Interviewer: The target is the flagellar protein FliJ from Hylemonella gracilis, and the binder is a minibinder of 63 residues.

Target sequence: MTQALRSLQLAIEMATRARDEADQALQHALRVLQNAQAQMAQLAGYADETDLRWTTANASALNGELMMHHRNFMGRLREAIQMQEGVLRNLERQAETARQRRVQREIKLKSFEQLLEKRLRERAVLAARREQKQMDEFAGQMHARQALARRMREESTGESR

Starting binder: MKIVEILKLLIKEWKMLIRIAKNDIKIVGDSDEAKEPKKLEKIWGKELEEVEEELRREKKEDD

In silico complex, binder last:
């Protein structure tokens, strides 16, 4: 068991959790942005509908109080649009920041995974070389034992020699 | 279009703006960014109350 491989495996586990966390943050930021974009579209559509309604009605025939309410509302609608534009810019920045962080976490995870694969390949090559050397040494020892056993049998049957 | 109908339409319009401000407060949470939508919610709430009072007056006059 190697401590360096175990430490690398733990780093991969931590980097995976960090990548997943960044992905969840990005998906959340995108959902919030999409909801705000839909709200802006509703606001803009309502502005067009309201303006058309008052333009086609003879509003001057109603009374000045009602026209003042409409004019006041259009001013507030403009404020709402300005506020929403600011919110959208902020949410777009947050989504882009989250996207960049996810990319950074993915790159870090990939680098650890590549290092682990490299370390495992190196160990496999070394283990294969050691195994081959041991098999060559074992074969040589067996041949030496067989040769010794033949000599011992020849010596016990006599020196004709 | 009758005055009562127009006042009802204005009430719907103000409620929409108030809903948008409330949603923005929810989005930004309890932060300095919530100051503007909280301020606008209060201002728009007063506008809504004024229109609602006018509607009540018009309904009483119409029986």
């Amino acid at each position: 068991m190697t401590q360096a491989l175990r430490s690398l495996q733990l780093a991969i586990e931590m980097a995976t959790r960090a990548r997943d966390e960044a992905d969840q943050a990005l998906q959340h930021a995108l959902r919030v942005l999409q909801n705000a974009q839909a709200q802006m579209a509703q606001l803009a559509g309502y502005a067009d509908e309201t303006d058309l309604r008052w333009t086609t009605a003879n509003a001057s025939a109603l009374n000045g109080e009602l026209m003042m309410h409409h004019r006041n509302f259009m001013g507030r609608l403009r404020e709402a649009i300005q506020m929403q534009e600011g919110v959208l810019r902020n949410l777009e920045r947050q989504a882009e920041t989250a996207r960049q962080r996810r990319v950074q976490r993915e790159i870090k995870l990939k680098s650890f995974e590549q290092l682990l694969e490299k370390r495992l390949r190196e160990r496999a090559v070394l283990a294969a070389r050691r195994e081959q050397k041991q098999m060559d040494e074992f074969a040589g020892q067996m041949h030496a034992r067989q040769a010794l056993a033949r000599r011992m049998r020849e010596e016990s049957t006599g020196e004709s020699r | 279009m009758k005055i009562v109908e127009i006042l009802k339409l204005l009430i719907k319009e103000w409620k929409m703006l108030i809903r948008i401000a409330k949603n923005d407060i929810k989005i930004v949470g309890d932060s300095d960014e919530a100051k503007e939508p909280k301020k606008l919610e209060k201002i728009w709430g007063k506008e809504l109350e004024e229109v609602e009072e006018e509607l009540r007056r018009e309904k009483k006059e119409d029986d």

Where is the site?

Designer: It runs along the target's helices, with hydrophobic residues such as L43, Y46, F73 and M83 among charged ones such as R53, R76 and E79. The binder lays two helices against it. All structures and binding outcomes here are computed, and none is measured.

Interviewer: The first trial makes two substitutions in the binder, L10->Y in the first helix and E47->A in the second. What happens?

Designer: Predicted binding is reduced, and the model cannot place the variant reliably. L10 rests against the target's H69, while E47 forms a hydrogen bond with N72 and a salt bridge with R76. Alanine can make neither bond, and tyrosine may crowd its neighbours, so either could be responsible.

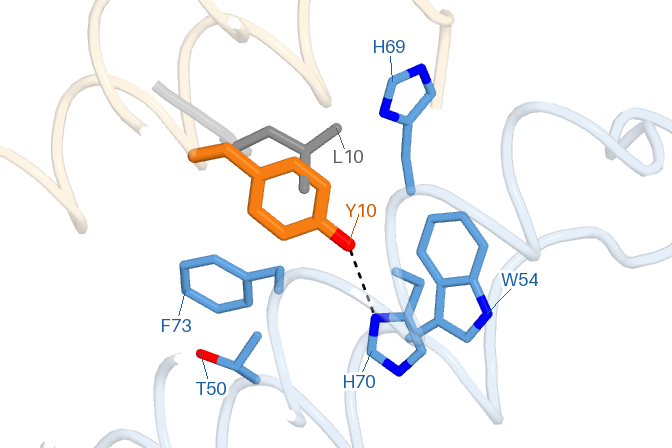
L10->Y is shown near target T50, W54, H69, H70 and F73, with the old side chain gray, the new one orange and target residues blue. In every panel, a dashed line is a polar contact in that particular model; only those that persist from model to model count as bonds in the text.

Interviewer: What about L9->F, in the first helix?

Designer: Predicted binding is essentially unchanged. Leucine only grazes the target's Y46 and R53. The larger ring lies against R53, but that seems to add little, and the starting binder remains the working design.

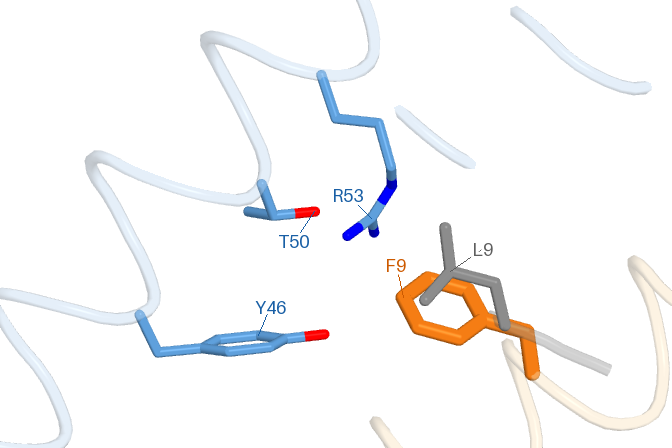
L9->F is shown with target Y46, T50 and R53.

Interviewer: And L17->F with L40->I, one in each helix?

Designer: The pair comes out behind in the prediction, with an uncertain pose. L17 nestles among the target's F73, R76 and L77, and L40 touches M83. Both replacements are hydrophobic, so shape may be the difficulty: a rigid ring at one position, a branch near the backbone at the other.

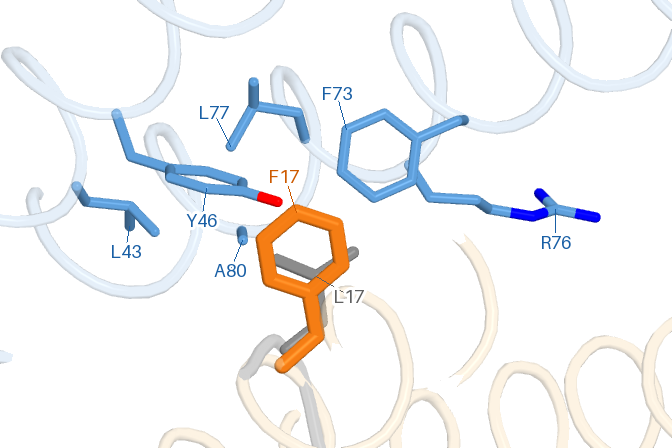
L17->F is shown with target L43, Y46, F73, R76, L77 and A80.

Interviewer: Suppose L17->T is combined with E54->D.

Designer: That is predicted to weaken binding, and no dependable pose emerges. Threonine is shorter and more polar than the leucine beside the target's F73 and L77. Aspartate may fall short of H69, to which E54 hydrogen-bonds. Their effects cannot be separated.

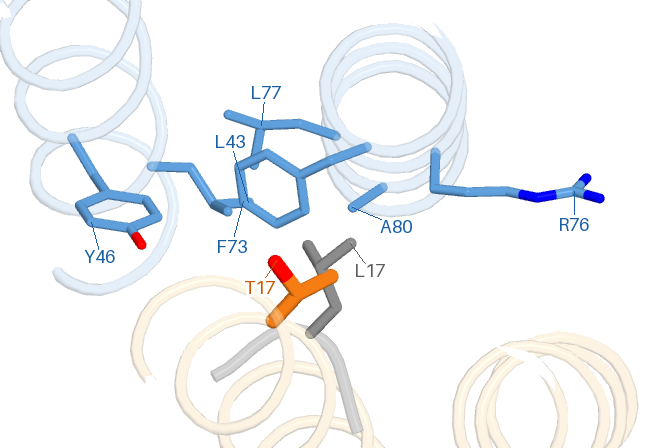
L17->T is shown with target L43, Y46, F73, R76, L77 and A80.

Interviewer: What does L40->E do alone?

Designer: The predicted effect is negative, and the binder's placement becomes doubtful. Leucine gives the target's M83 a nonpolar partner. Glutamate probably suits it poorly, and would bring negative charge near the target's E79.

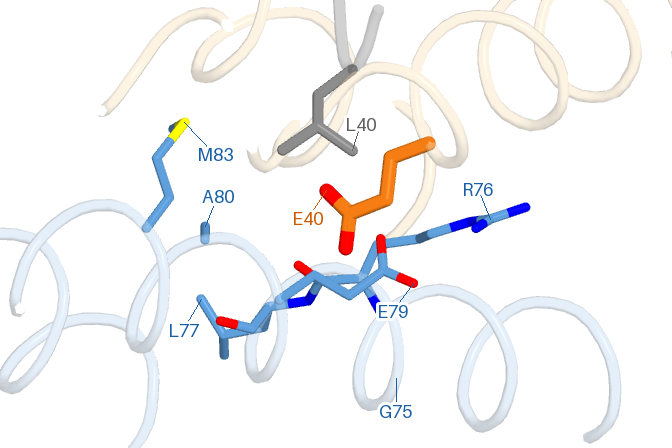
L40->E, laid onto the earlier design's pose, is shown with target G75, R76, L77, E79, A80 and M83.

Interviewer: How do W44->T and E47->D fare, both in the second helix?

Designer: They are predicted to impair binding, again without a trustworthy pose. W44 covers the target's A80 and M83, a surface threonine is probably too small to span. Aspartate keeps the charge of E47 but has less reach toward N72 and R76.

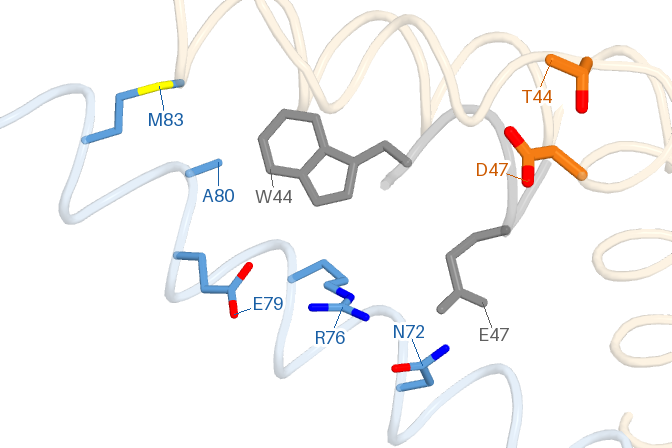
W44->T and E47->D, laid onto the earlier design's pose, are shown with target N72, R76, E79, A80 and M83.

Interviewer: What comes of L9->E with E54->R?

Designer: The prediction stays about level. Binder E9 forms a salt bridge with the target's R53, as does binder E13. R54 replaces a like-charge encounter with the target's E65 by another salt bridge, but gives up the contact with H69. Exposed charge pairs often gain little over contact with water, which may explain this. Neither substitution is kept.

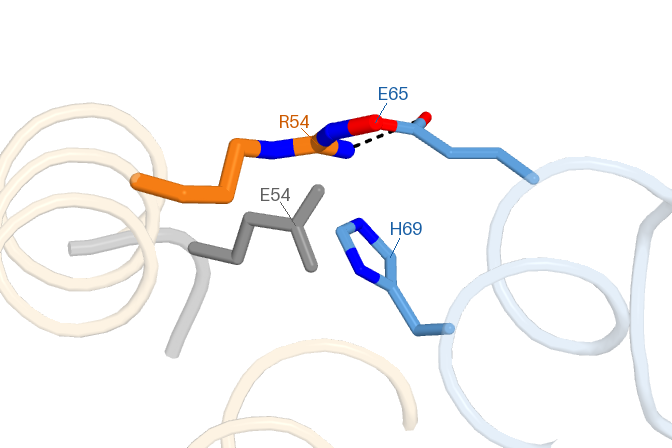
E54->R is shown with target E65 and H69.

Interviewer: And I3->F, near the binder's N-terminus?

Designer: It makes no real difference to predicted binding. Isoleucine brushes the target's N63 and L66, and phenylalanine settles against L66, perhaps too peripherally to matter.

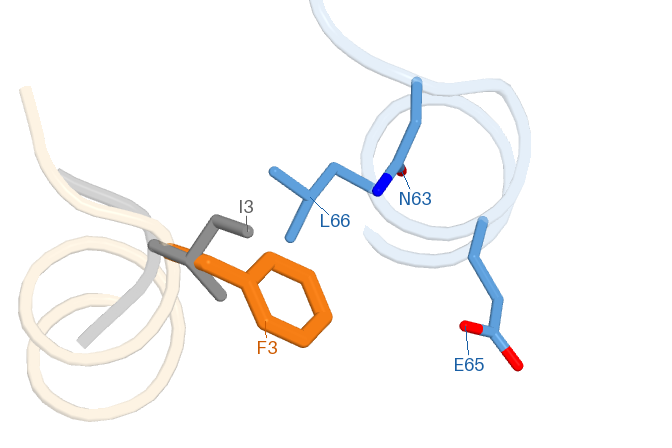
I3->F is shown with target N63, E65 and L66.

Interviewer: What about L40->D?

Designer: Predicted binding is reduced, and the pose is unreliable. Both acids now give this result on their own, which suggests that the spot beside the target's M83 and E79 disfavors negative charge at either length.

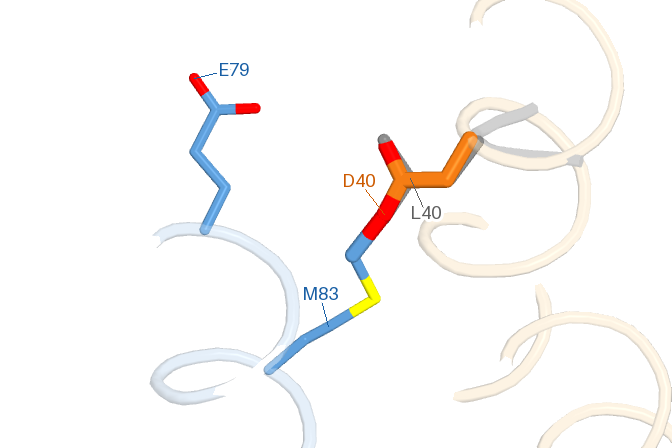
L40->D is shown with target E79 and M83.

Interviewer: How does W14->Y, in the first helix, compare?

Designer: It comes out far ahead in the prediction and becomes the working design. Tyrosine lies against the target's F73 and R76, just as tryptophan does, so the contacts do not explain the gain. The smaller ring may simply fit more comfortably.

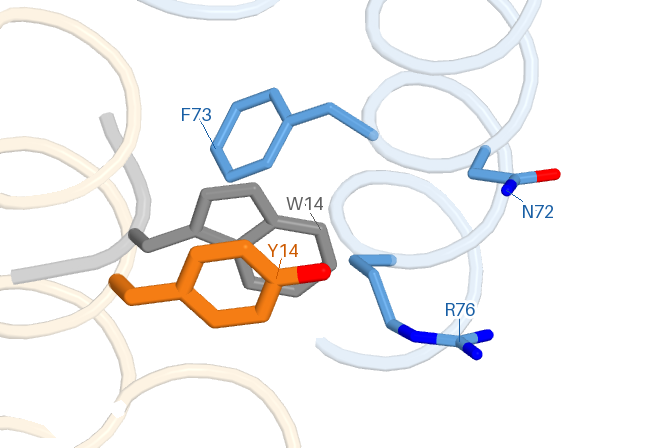
W14->Y is shown with target N72, F73 and R76.

Interviewer: From there, what do Y14->H and M16->I do?

Designer: Predicted binding is sharply reduced, and the model loses confidence in the pose. Histidine offers the target's F73 and R76 a smaller, more polar ring. Isoleucine may not follow the surface of Y46 as flexible methionine does. Either could contribute, and Y14 and M16 stay.

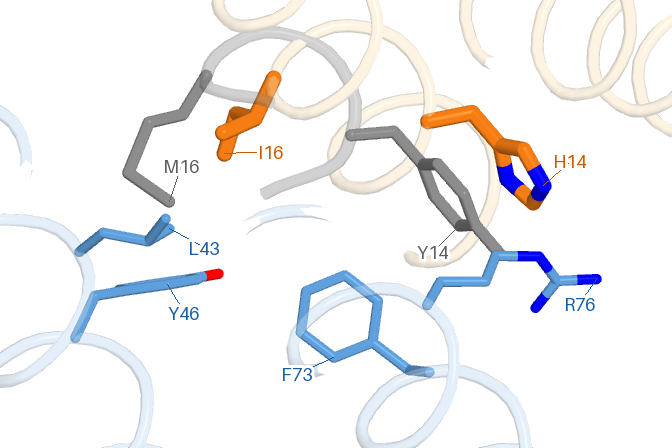
M16->I and Y14->H are shown with target L43, Y46, F73 and R76.

Interviewer: And I43->K, in the binder's second helix?

Designer: Predicted binding is about the same. Isoleucine has no lasting contact with the target. Lysine forms a salt bridge with E79 but also approaches the positive R76, so attraction and repulsion may cancel. It is not kept.

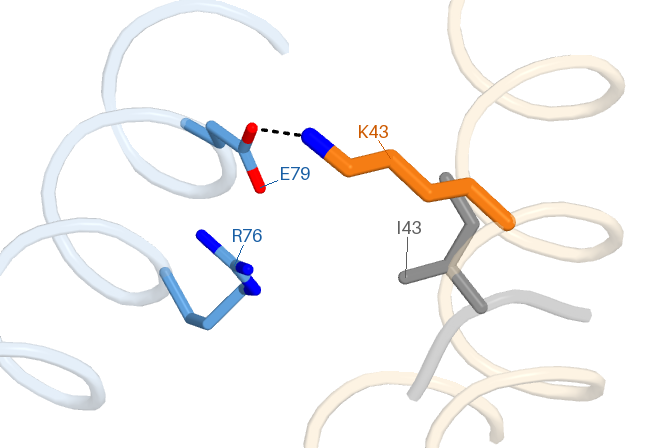
I43->K is shown with target R76 and E79.

Interviewer: What happens with L9->F and E13->G together?

Designer: They are predicted to strengthen binding, and both enter the working design. L9 has no persistent contact at this stage, whereas F9 lies against the target's Y46, E49, T50 and R53. Position 13 loses its contact with F73, and both new residues make backbone hydrogen bonds with Y46.

Elsewhere, binder M16, I20 and V51 gain the target's Q42, Q84 and H69 respectively, while Y14, A21 and D24 lose R76, M83 and V87. Removing the glutamate side chain may let the helix settle closer around Y46. L9->F alone is neutral in the starting binder, but glycine is never tested alone, so the credit belongs to the pair.

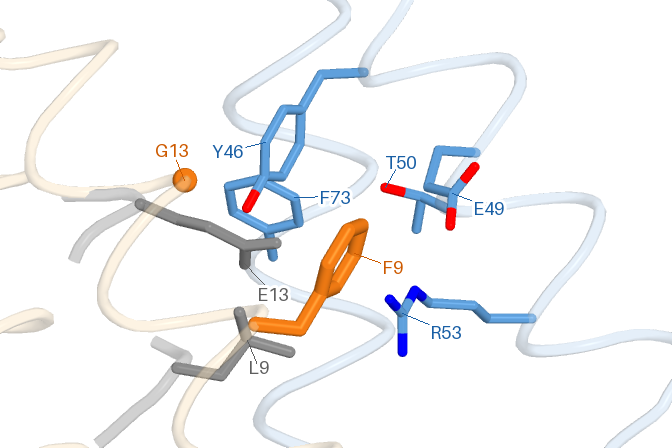
L9->F and E13->G are shown with target Y46, E49, T50, R53 and F73.

Interviewer: What about K12->R with L17->M, in that same helix?

Designer: Predicted binding is improved, and both are carried forward. Where L17 touches the target's F73 and R76, M17 reaches R76, L77 and A80. An unbranched, flexible chain may suit this hollow, which would also fit the earlier results with phenylalanine and threonine. K12 only skims Y46, and R12 sits near the similarly charged R53, no obvious advantage.

Binder Y14 regains the target's R76 and hydrogen-bonds to N72, and A21 regains M83, while I20 and V51 lose Q84 and H69. Methionine is a plausible contributor, but no trial isolates it.

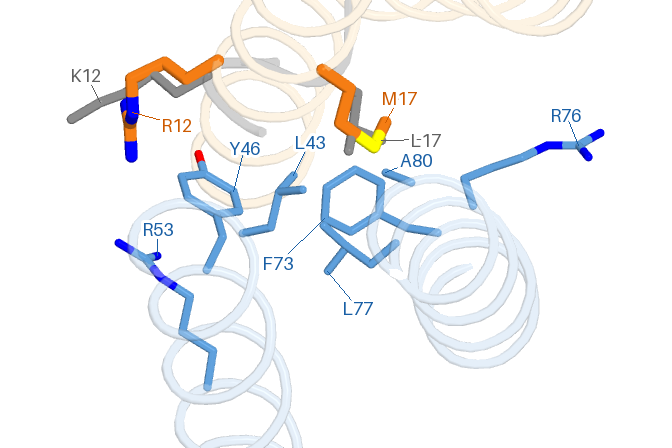
L17->M and K12->R are shown with target L43, Y46, R53, F73, R76, L77 and A80.

Interviewer: How do V4->I and L10->F fare?

Designer: The predicted effect is neutral, so neither is kept. Position 4 stays clear of the target. F10 adds H70 to leucine's contacts with H69 and F73, and binder M17 picks up F73, but Y14 loses its hydrogen bond to N72. These shifts may offset each other.

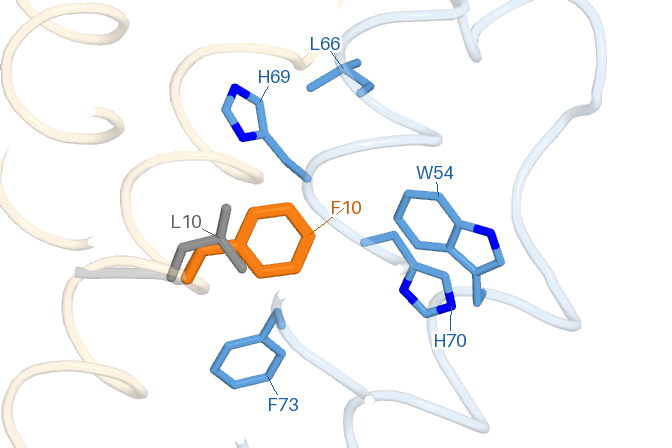
L10->F is shown with target W54, L66, H69, H70 and F73.

Interviewer: And E33->L with V51->A, in the second helix?

Designer: The variant is predicted to bind about as well as the working design, which stands. Leucine exchanges a hydrogen bond with the target's N90 for nonpolar contact with the same residue. Neither valine nor alanine at 51 engages the target consistently.

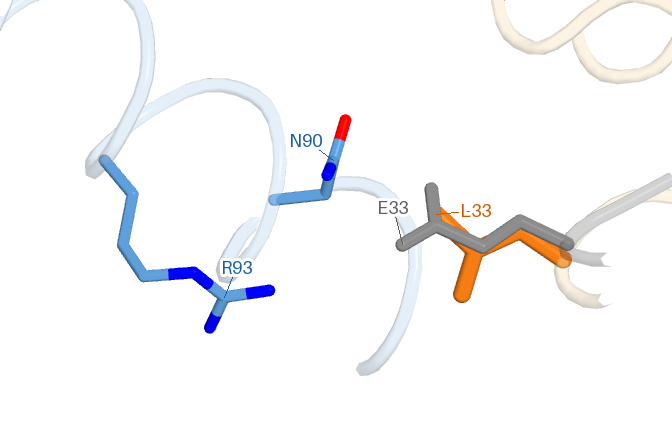
E33->L is shown with target N90 and R93.

Interviewer: What does K2->E do, in the binder's N-terminal loop?

Designer: Predicted binding is effectively unchanged, and lysine stays. Neither side chain holds on to the target, so reversing the charge probably matters little. Binder M17 gains contact with the target's F73, to no evident effect.

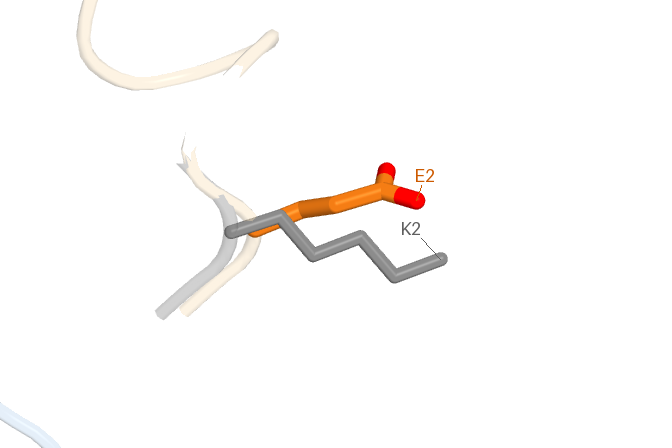
K2->E is shown, with no target residue close enough to be drawn.

Interviewer: And E33->L by itself?

Designer: It finishes level in the prediction and is not adopted. Leucine again rests against the target's N90 in place of the hydrogen bond, suggesting that this edge accepts either kind of contact.

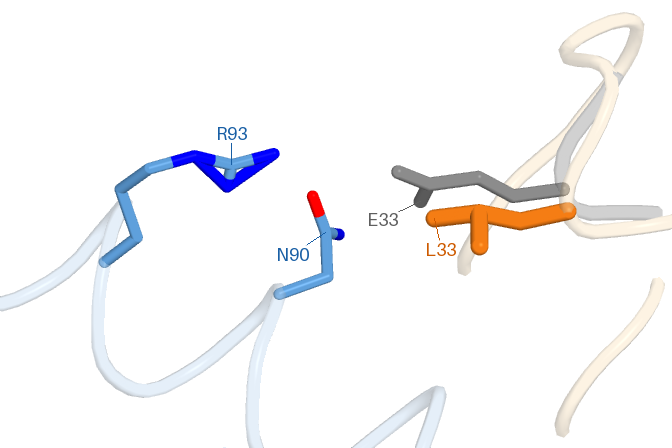
E33->L is shown with target N90 and R93.

Interviewer: Which design is best overall?

Designer: The one carrying L9->F, K12->R, E13->G, W14->Y and L17->M, all in the first helix. It comes out far ahead of the start in the prediction, with a confidently modelled interface.

Final binder: MKIVEILKFLIRGYKMMIRIAKNDIKIVGDSDEAKEPKKLEKIWGKELEEVEEELRREKKEDD

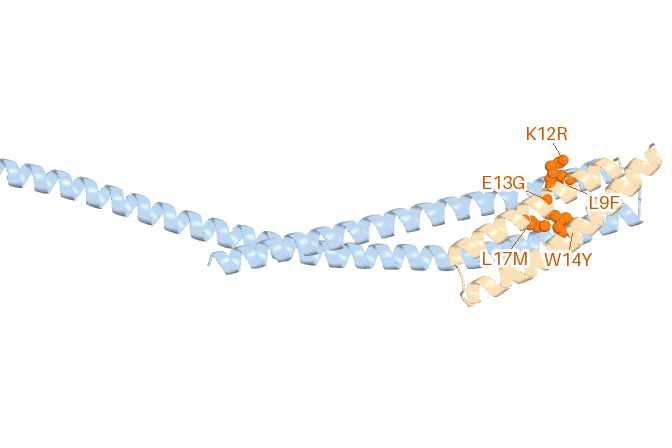
The whole final complex is shown with the target pale blue, the binder pale orange and side chains that differ from the start as orange spheres.

Interviewer: So what does this target want from a binder?

Designer: The predictions favor a closely fitted first helix. Tyrosine at binder position 14, against the target's F73 and R76, is the clearest single gain. Phenylalanine at 9 with glycine at 13 suits the surface around Y46, and methionine at 17, introduced with arginine at 12, suits the hollow by L77 and A80. Binder M16 and I20 add hydrophobic cover over L43.

On the second helix, they favor keeping L40 and W44 over the target's M83, and E47 paired with R76, though the evidence for 44 and 47 comes from combined substitutions. They argue most directly against an acid at 40 and, from paired trials, against histidine at 14 or phenylalanine or threonine at 17. Extra salt bridges and peripheral contacts bring little predicted benefit compared with a good fit around the target's Y46, F73 and R76.